Designing a minibinder against an IrrE N-terminal-like protein

The binder covers a mostly helical surface of the IrrE N-terminal-like domain-containing protein from the Acinetobacter calcoaceticus/baumannii complex. The site takes in the target's C-terminal end and a patch of leucine and isoleucine side chains bordered by charged residues.

Target sequence: MEMFKSPEKLLASISTKHPDLMSAPIDLEKICSLYQINVEEESLFDSTIGKIIVENGNVKIIINSYENQSSQRKRFTIAHELGHFFLHLNEEQTSFIDDVKTMSRTQSYWTPIEAQANDFAARLLMPLELIIKEAEELVKDGNIKEDIFIQKMANIFLVSKQSMTYRLKNIGII

Starting minibinder, 71 residues: MTKEERRAASEKRVEMLRRLIKHAIEKKDVFTLEDLLEYTELQLPKAEFNKKERTELIEMIKKALAELAAQ

Co-folded model of the target and the binder:
């Protein structure tokens, strides 16, 4: 399978054979399956939120169940580790272990490796094409209060209201 | 959709894209500019009635990306 540095290009490429993948909410399970990535949940008693490792050529994402108790949080953690998979893993770097500090940083173009994974996660979960499509659908019949608009968008993409607010402001829609 | 409805939808989409592109340029947001370029090339249909505007948007994004890459 081809490796992509852009979530938008990844989704455009795989949706050629799997058109249902270009719809909200993004099916992370299907993406992991296509790349032979095993996602497991474990009860970890440290500050770990998630990690990605390569063991004997097998790629595994491990989600700490204590730190990922909502669907929205779990999805962001998986998408973050997929960021490491596409952007950062190589022959010399075969794992990343992520905690609250690495997962909570805001994104910018020239930020550290963890900020790049956060940016990848946001763009994978909330792709520009789908954001525009769903936003236009919500407002087609008239004005909607901004807070209600954000909440409805977050529900459609299965992300937190905070994540959707940040994404929409960054794009410039709100 | 009629031809008039497609034209109106295209004009509305172009206006939105111009705003988002200017916003991304102001923020020096390379990733959003790259996503907007792909969207404009793939999702804003080529048509005789939007050819000039489509070309202008693509050129605006490419110029901005080239300038940011040179920094």
């Amino acid at each position: 399978m081809e490796m992509f540095k852009s979530p938008e290009k990844l989704l455009a490429s795989i949706s050629t054979k799997h058109p249902d993948l270009m719809s909200a909410p993004i099916d992370l399970e299907k993406i992991c399956s296509l790349y032979q990535i095993n996602v497991e949940e474990e009860s970890l008693f440290d500050s770990t939120i998630g990690k990605i490792i390569v063991e004997n050529g097998n790629v595994k994402i491990i989600i700490n169940s204590y730190e990922n108790q909502s669907s929205q949080r779990k999805r962001f953690t998986i998408a973050h580790e997929l960021g490491h998979f596409f952007l950062h893993l190589n022959e010399e770097q075969t794992s990343f272990i992520d905690d609250v500090k690495t997962m909570s940083r805001t994104q910018s173009y020239w930020t550290p490796i963890e900020a790049q994974a956060n940016d990848f996660a946001a763009r994978l979960l909330m792709p520009l094409e789908l954001i525009i499509k769903e936003a236009e659908e919500l407002v087609k019949d008239g004005n909607i209060k901004e807070d209600i608009f954000i909440q409805k968008m977050a529900n459609i993409f299965l992300v937190s209201k905070q994540s959707m607010t940040y994404r929409l402001k960054n794009i410039g829609i709100i | 959709m009629t031809k008039e409805e497609r034209r109106a939808a295209s004009e509305k989409r172009v206006e939105m894209l111009r705003r988002l592109i200017k916003h991304a340029i102001e923020k020096k947001d390379v990733f959003t500019l790259e996503d907007l370029l792909e969207y404009t090339e793939l999702q804003l249909p080529k048509a005789e009635f939007n050819k000039k505007e489509r070309t202008e948007l693509i050129e605006m994004i490419k110029k901005a990306l080239a300038e940011l890459a040179a920094q």

All structures and outcomes here are computed predictions, and real binding may differ.

In the first trial, the starting design serves as the baseline and receives Leu20Val. Here the mutation sharply lowers predicted binding. Leu20, on binder helix 1, rests against target Ile171, Gly172 and Ile173, whereas the valine variant cannot be placed reliably. A shorter side chain that branches next to the backbone probably fills this spot poorly.

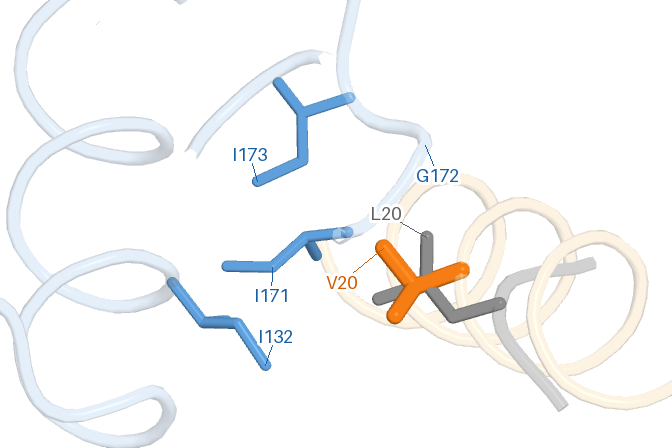
Leu20Val with target Ile132, Ile171, Gly172 and Ile173, showing the old side chain in gray, the new one in orange and target residues in blue. Each close-up shows one of several predicted models, with close polar atoms joined by dashes; some don't hold up in repeat predictions, and the text doesn't count them.

The next change is Arg19Thr with Phe31Trp, and its predicted effect is a looser hold on the target. On helix 1, threonine gives up the arginine's hydrogen bond to the backbone of target Gly172. On helix 2, tryptophan keeps the phenylalanine's contacts with target Asp119 and Arg123 and adds Gln116. The lost bond may outweigh the added packing, but neither mutation is tested alone.

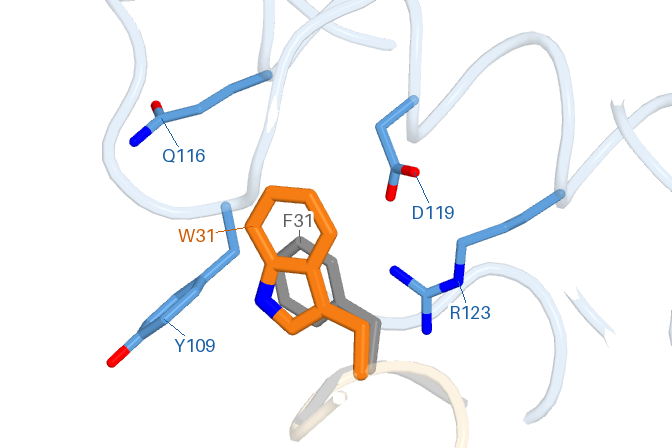
Phe31Trp with target Gln116, Asp119 and Arg123.

Should the binder carry Met16Ile, Leu20Tyr and Asp35Met, its affinity is expected to fall steeply. In the baseline, binder Met16 lies against target Ile132, and binder Asp35 forms a salt bridge with target Arg123. The variant has no dependable placement, perhaps because it reshapes the nonpolar face of helix 1 while removing a charge pair from helix 2.

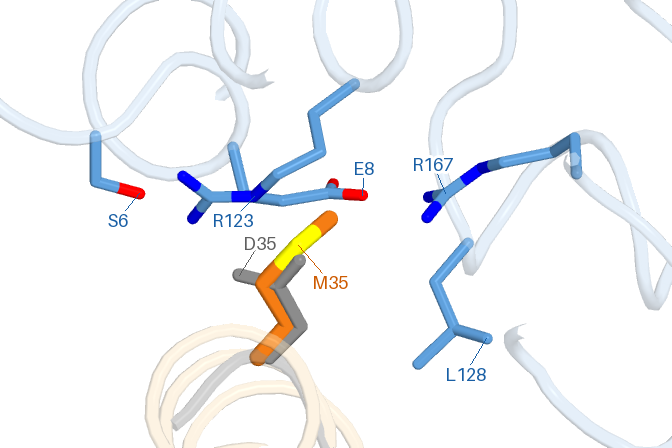
Asp35Met overlaid on the earlier pose, with target Glu8, Arg123 and Leu128.

Assuming the binder acquires Phe31Tyr and Asp35Leu, the complex is predicted to be far less stable. No trustworthy arrangement emerges, so any explanation rests on the old contacts. Tyrosine adds a hydroxyl to a ring lying against target Asp119 and Arg123, and leucine cannot replace the aspartate's salt bridge to that arginine. Either could contribute.

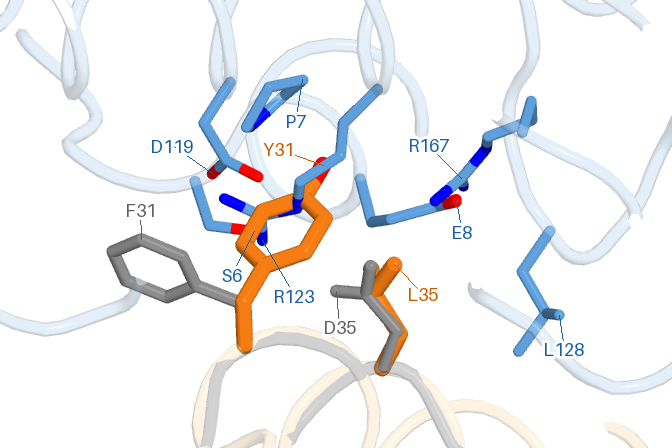
Phe31Tyr and Asp35Leu overlaid on the earlier pose, with target Glu8, Asp119, Arg123 and Leu128.

In this binder, Leu20Tyr alone greatly reduces computed binding. The leucine's fit against target Ile171, Gly172 and Ile173 gives way to an uncertain placement, so this mutation could by itself account for the earlier triple mutant's result. A plausible cause is the cost of burying a polar hydroxyl among nonpolar side chains.

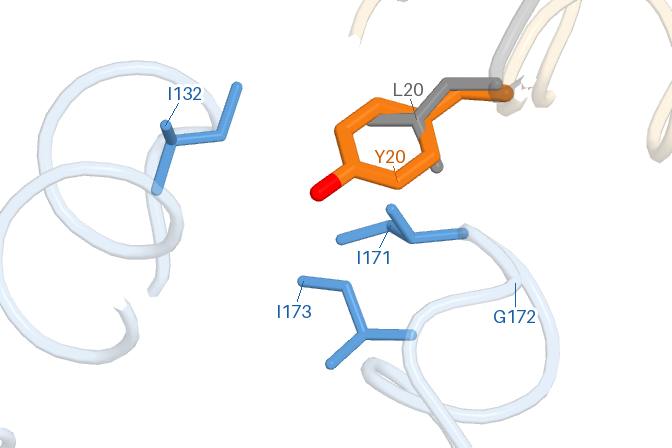
Leu20Tyr with target Ile132, Ile171, Gly172 and Ile173.

Think of Leu20Ile with Gln43Ile as a large downgrade to predicted binding. Binder Gln43, on helix 2, makes a hydrogen bond to target Glu129 that an isoleucine side chain cannot supply. At binder position 20, isoleucine matches leucine in size but branches early, like valine. Shape may therefore matter, though the variant finds no convincing position and the effects cannot be separated.

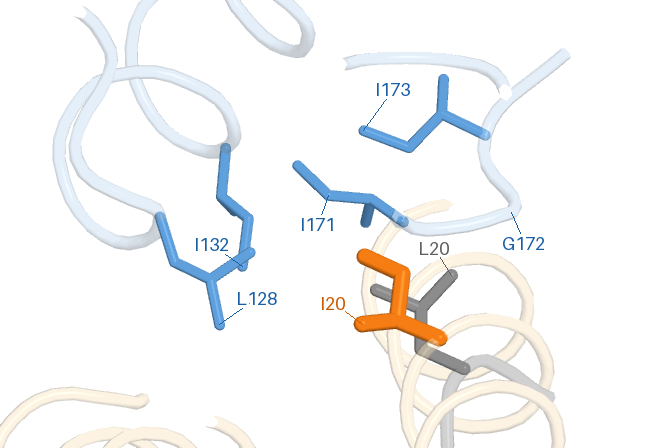
Leu20Ile with target Leu128, Ile132, Ile171 and Ile173.

Here Thr32Gln with Glu38Asp raises predicted binding. Both sit on binder helix 2. Thr32 has no lasting contact, while the longer glutamine just reaches target Leu128, Arg167 and Ile171. Binder Glu38 only grazes target Glu8, Lys9 and Ala12, while aspartate forms a salt bridge with Lys9, suggesting that the shorter acid places its charge better. Both mutations enter the baseline.

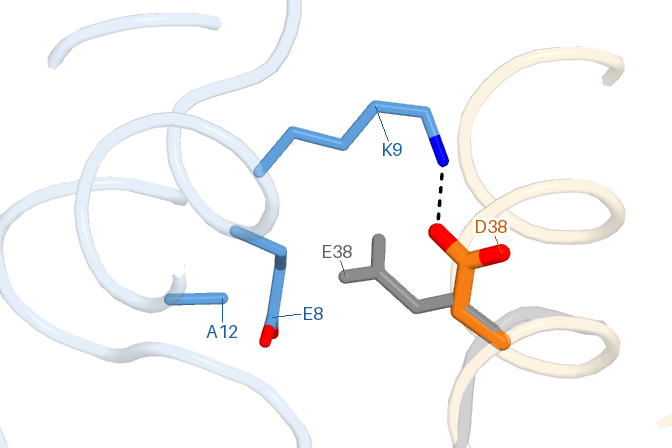
Glu38Asp with target Glu8, Lys9 and Ala12.

The next change combines Asp29Asn, Asp35Glu and Gln43Ala, and its predicted effect is a tighter hold. In a binder loop, Asn29 turns a faint contact with target Asn170 into a hydrogen bond. Binder Glu35 stays near target Glu8 and Arg123, but its salt bridge moves from Arg123 to Arg167, possibly through its longer reach. Binder Ala43 gives up most of the contact with target Glu129.

Elsewhere, binder Phe31 gains packing against target Ala115, Gln116 and Asp119, while binder His23 and Lys27 lose hydrogen bonds to the target backbone. The trade appears favorable overall, and all three mutations are carried forward.

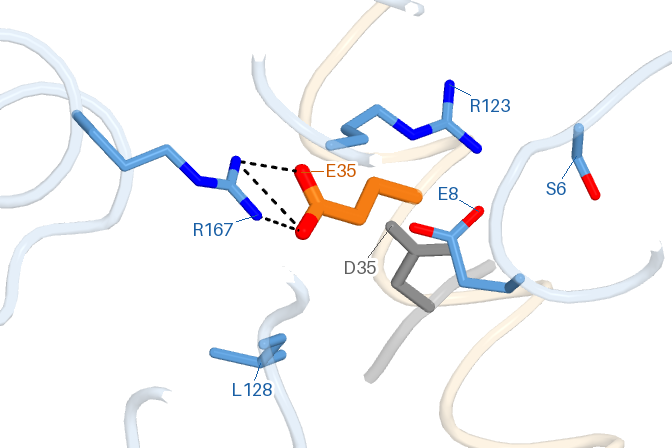
Asp35Glu with target Glu8, Arg123 and Arg167.

Should the binder carry His23Asn, Gln32Met and Glu35Phe, its predicted affinity will drop sharply. The old residues meet target Gly172, Ile171 and Arg167, respectively. The variant docks differently, with binder Asn23 bonding to the backbone of target Gly57, Met32 lying against target Tyr35 and Phe85, and Phe35 among target Phe4, Phe85, Phe86 and Leu89. Swapping polar residues for greasy ones may weaken the preference for the original site.

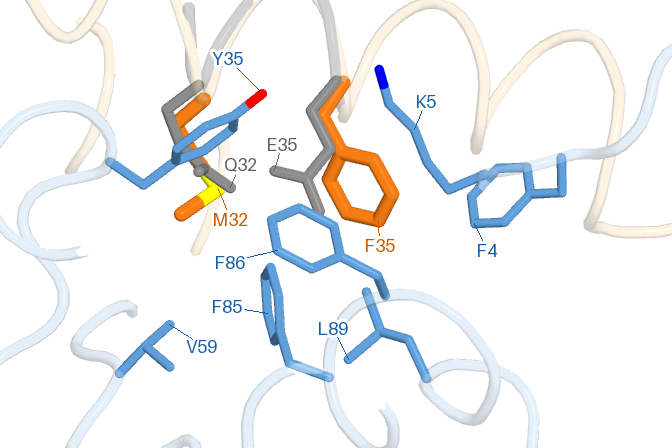
Glu35Phe and Gln32Met, with the old binder overlaid on the new pose, beside target Phe4, Tyr35, Phe85 and Phe86.

Assuming the binder acquires Leu20Phe and Leu42Asn, the modelled complex will be about as stable as before. Phenylalanine keeps target Ile171 and exchanges Gly172 for Ile132 and Ile173, so a ring can fit, which points to the hydroxyl as tyrosine's likely problem. On binder helix 2, Asn42 retains contact with target Lys9 but loses Glu8. Gains and losses may cancel, and the baseline stands.

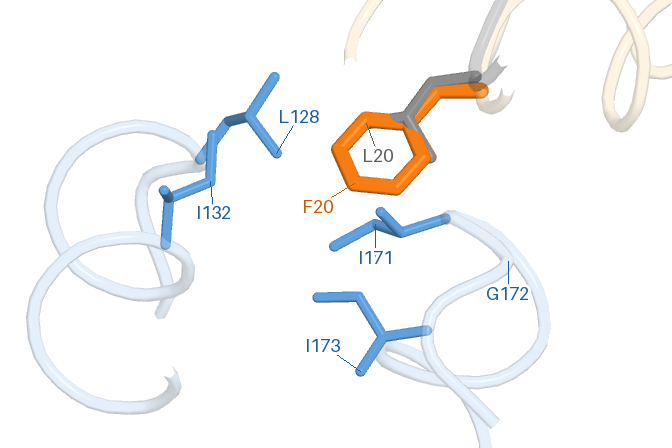
Leu20Phe with target Ile132, Ile171, Gly172 and Ile173.

In this binder, Leu36Glu severely reduces predicted binding. Leu36, on helix 2, only brushes target Leu128, yet the variant has no credible docking position. So light a contact does not explain the loss. Glutamate may put a charge in nonpolar surroundings or disturb the packing of the binder's own helices.

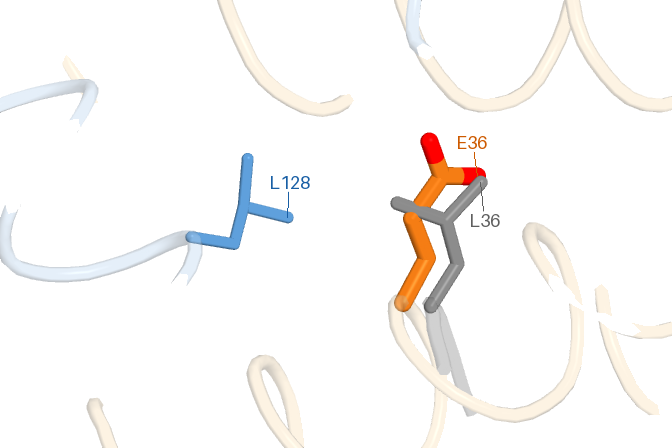
Leu36Glu with target Leu128.

Think of Leu20Met, Leu36Met and Asp38Gly together as a major downgrade to expected binding. Both methionines lean on target Leu128, and Met20 also meets target Ile171 and Ile173. Glycine, however, loses the aspartate's hydrogen bond to target Ser6 and salt bridge to target Arg123, and it tends to destabilize helices. That makes Asp38Gly the likeliest cause, although it is not tested alone.

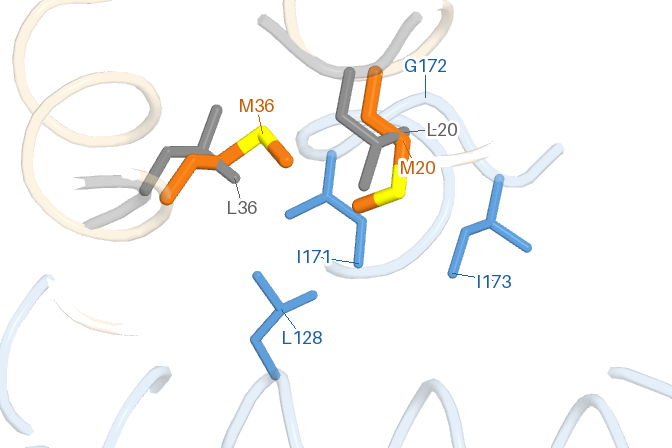
Leu20Met and Leu36Met with target Leu128, Ile171 and Ile173.

Here Arg54Tyr raises computed binding. The position lies on binder helix 3, and neither side chain keeps in touch with the target, so the contacts do not explain the gain. An indirect effect on the binder's fold is possible. The mutation joins the baseline.

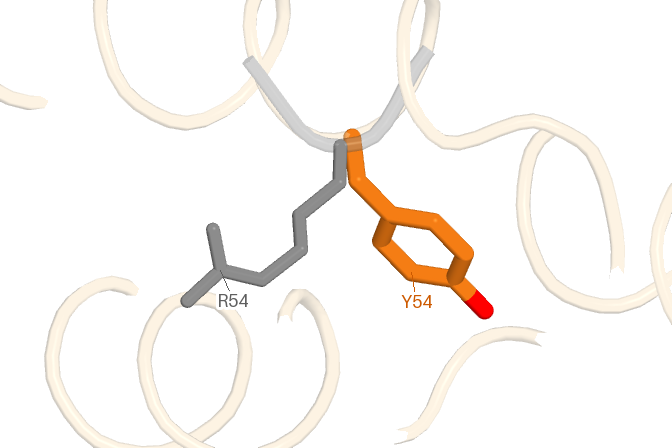
Arg54Tyr, with no target residue near enough to draw.

The next change is Leu20Phe with Glu35Asn, and the predicted hold is not appreciably tighter or looser. Phenylalanine again reaches target Ile132, Ile171 and Ile173. Binder Glu35 pairs with target Arg167 but sits close to the target acids Glu8 and Asp119, whereas neutral asparagine hydrogen-bonds to Glu8 and Arg167. Reduced repulsion may offset the loss of that salt bridge and of another between binder Asp38 and target Lys9. Neither mutation is kept.

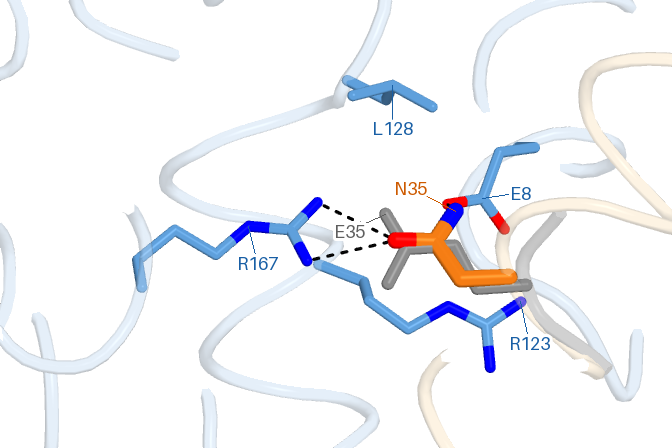
Glu35Asn with target Glu8, Arg123 and Arg167.

Should the binder carry Leu20Ser, Phe31Glu and Leu42Tyr, its modelled affinity will fall far below the baseline. Serine exchanges nonpolar packing for a hydrogen bond to the backbone of target Ile171. Glutamate loses the ring's contacts with target Ala115, Gln116 and Asp119 and brings a like charge near that aspartate. Tyrosine leaves target Glu8, Lys9 and Ala12 for Glu129. The new contacts probably cannot repay the lost packing and added repulsion.

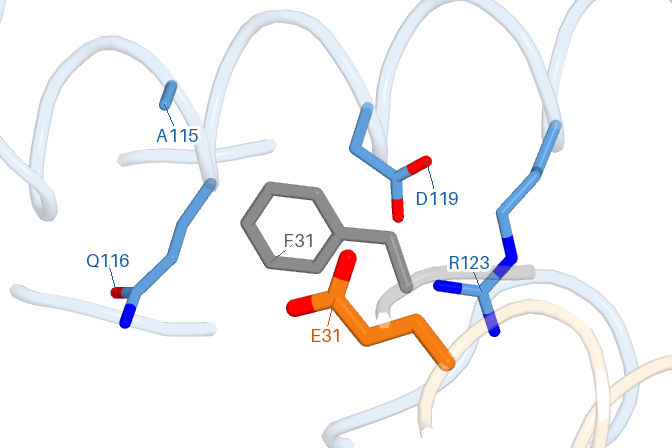
Phe31Glu with target Ala115, Gln116, Asp119 and Arg123.

Assuming the binder acquires Leu20Val and His23Asp, the complex is expected to be much less stable. Both old residues lie against target Gly172, but valine reaches only target Ile171 and aspartate makes no sustained contact. Helix 1 seems to lose its grip on the target's C-terminal end, in keeping with the result for valine alone.

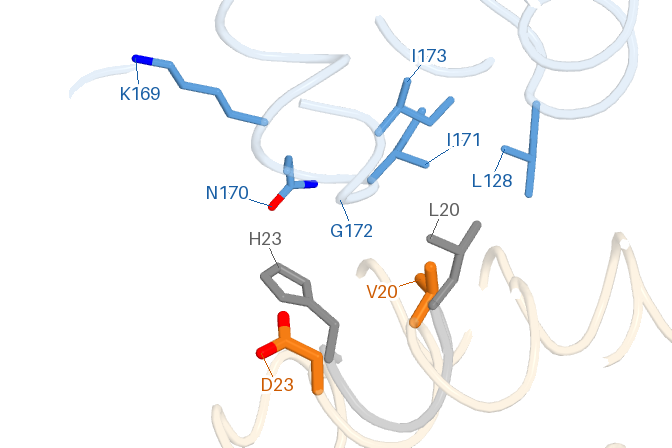
Leu20Val and His23Asp with target Asn170, Ile171, Gly172 and Ile173.

The best design overall carries Asp29Asn, Thr32Gln, Asp35Glu, Glu38Asp, Gln43Ala and Arg54Tyr. It is predicted to bind far better than the start, with a confidently modelled interface.

Final sequence: MTKEERRAASEKRVEMLRRLIKHAIEKKNVFQLEELLDYTELALPKAEFNKKEYTELIEMIKKALAELAAQ

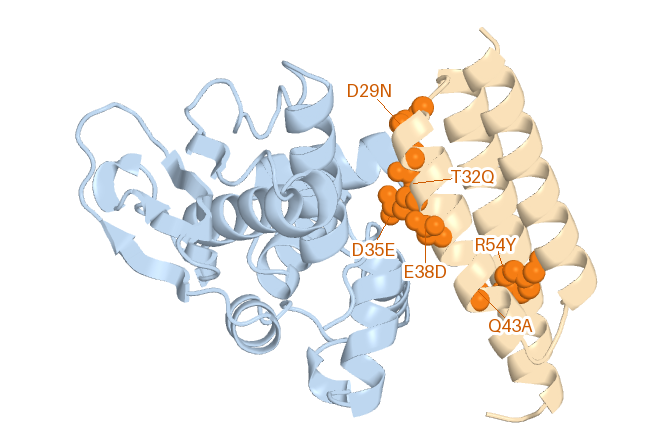
The whole final complex, with the target in pale blue, the binder in pale orange and side chains that differ from the start as orange spheres.

Against this target, the predictions favor nonpolar packing edged by well-placed polar groups. Binder position 20 needs a sizeable nonpolar side chain against target Ile171: leucine serves, and phenylalanine is tolerated in both combinations tried. Binder Met16 covers target Ile132, Phe31 lies along target Ala115, Gln116 and Asp119, Tyr39 meets target Leu128 and Glu129, and Leu42 rests on target Glu8, Lys9 and Ala12.

Among the binder's polar positions, the predictions favor Asp38 facing target Ser6, Lys9 and Arg123, and glutamate or perhaps asparagine at 35 facing target Arg167. Binder Arg13, Asn29 and Gln32 complete the interface at target Glu129, Asn170 and Ile171, respectively, and binder Tyr54 is favored without a steady contact. The clearest things to avoid in the binder are valine or tyrosine at 20 and glutamate at 36, each unfavorable alone. Nonpolar residues at 35, glycine at 38, glutamate at 31, serine at 20 and replacements for His23 also look risky, though that evidence comes only from combined mutations.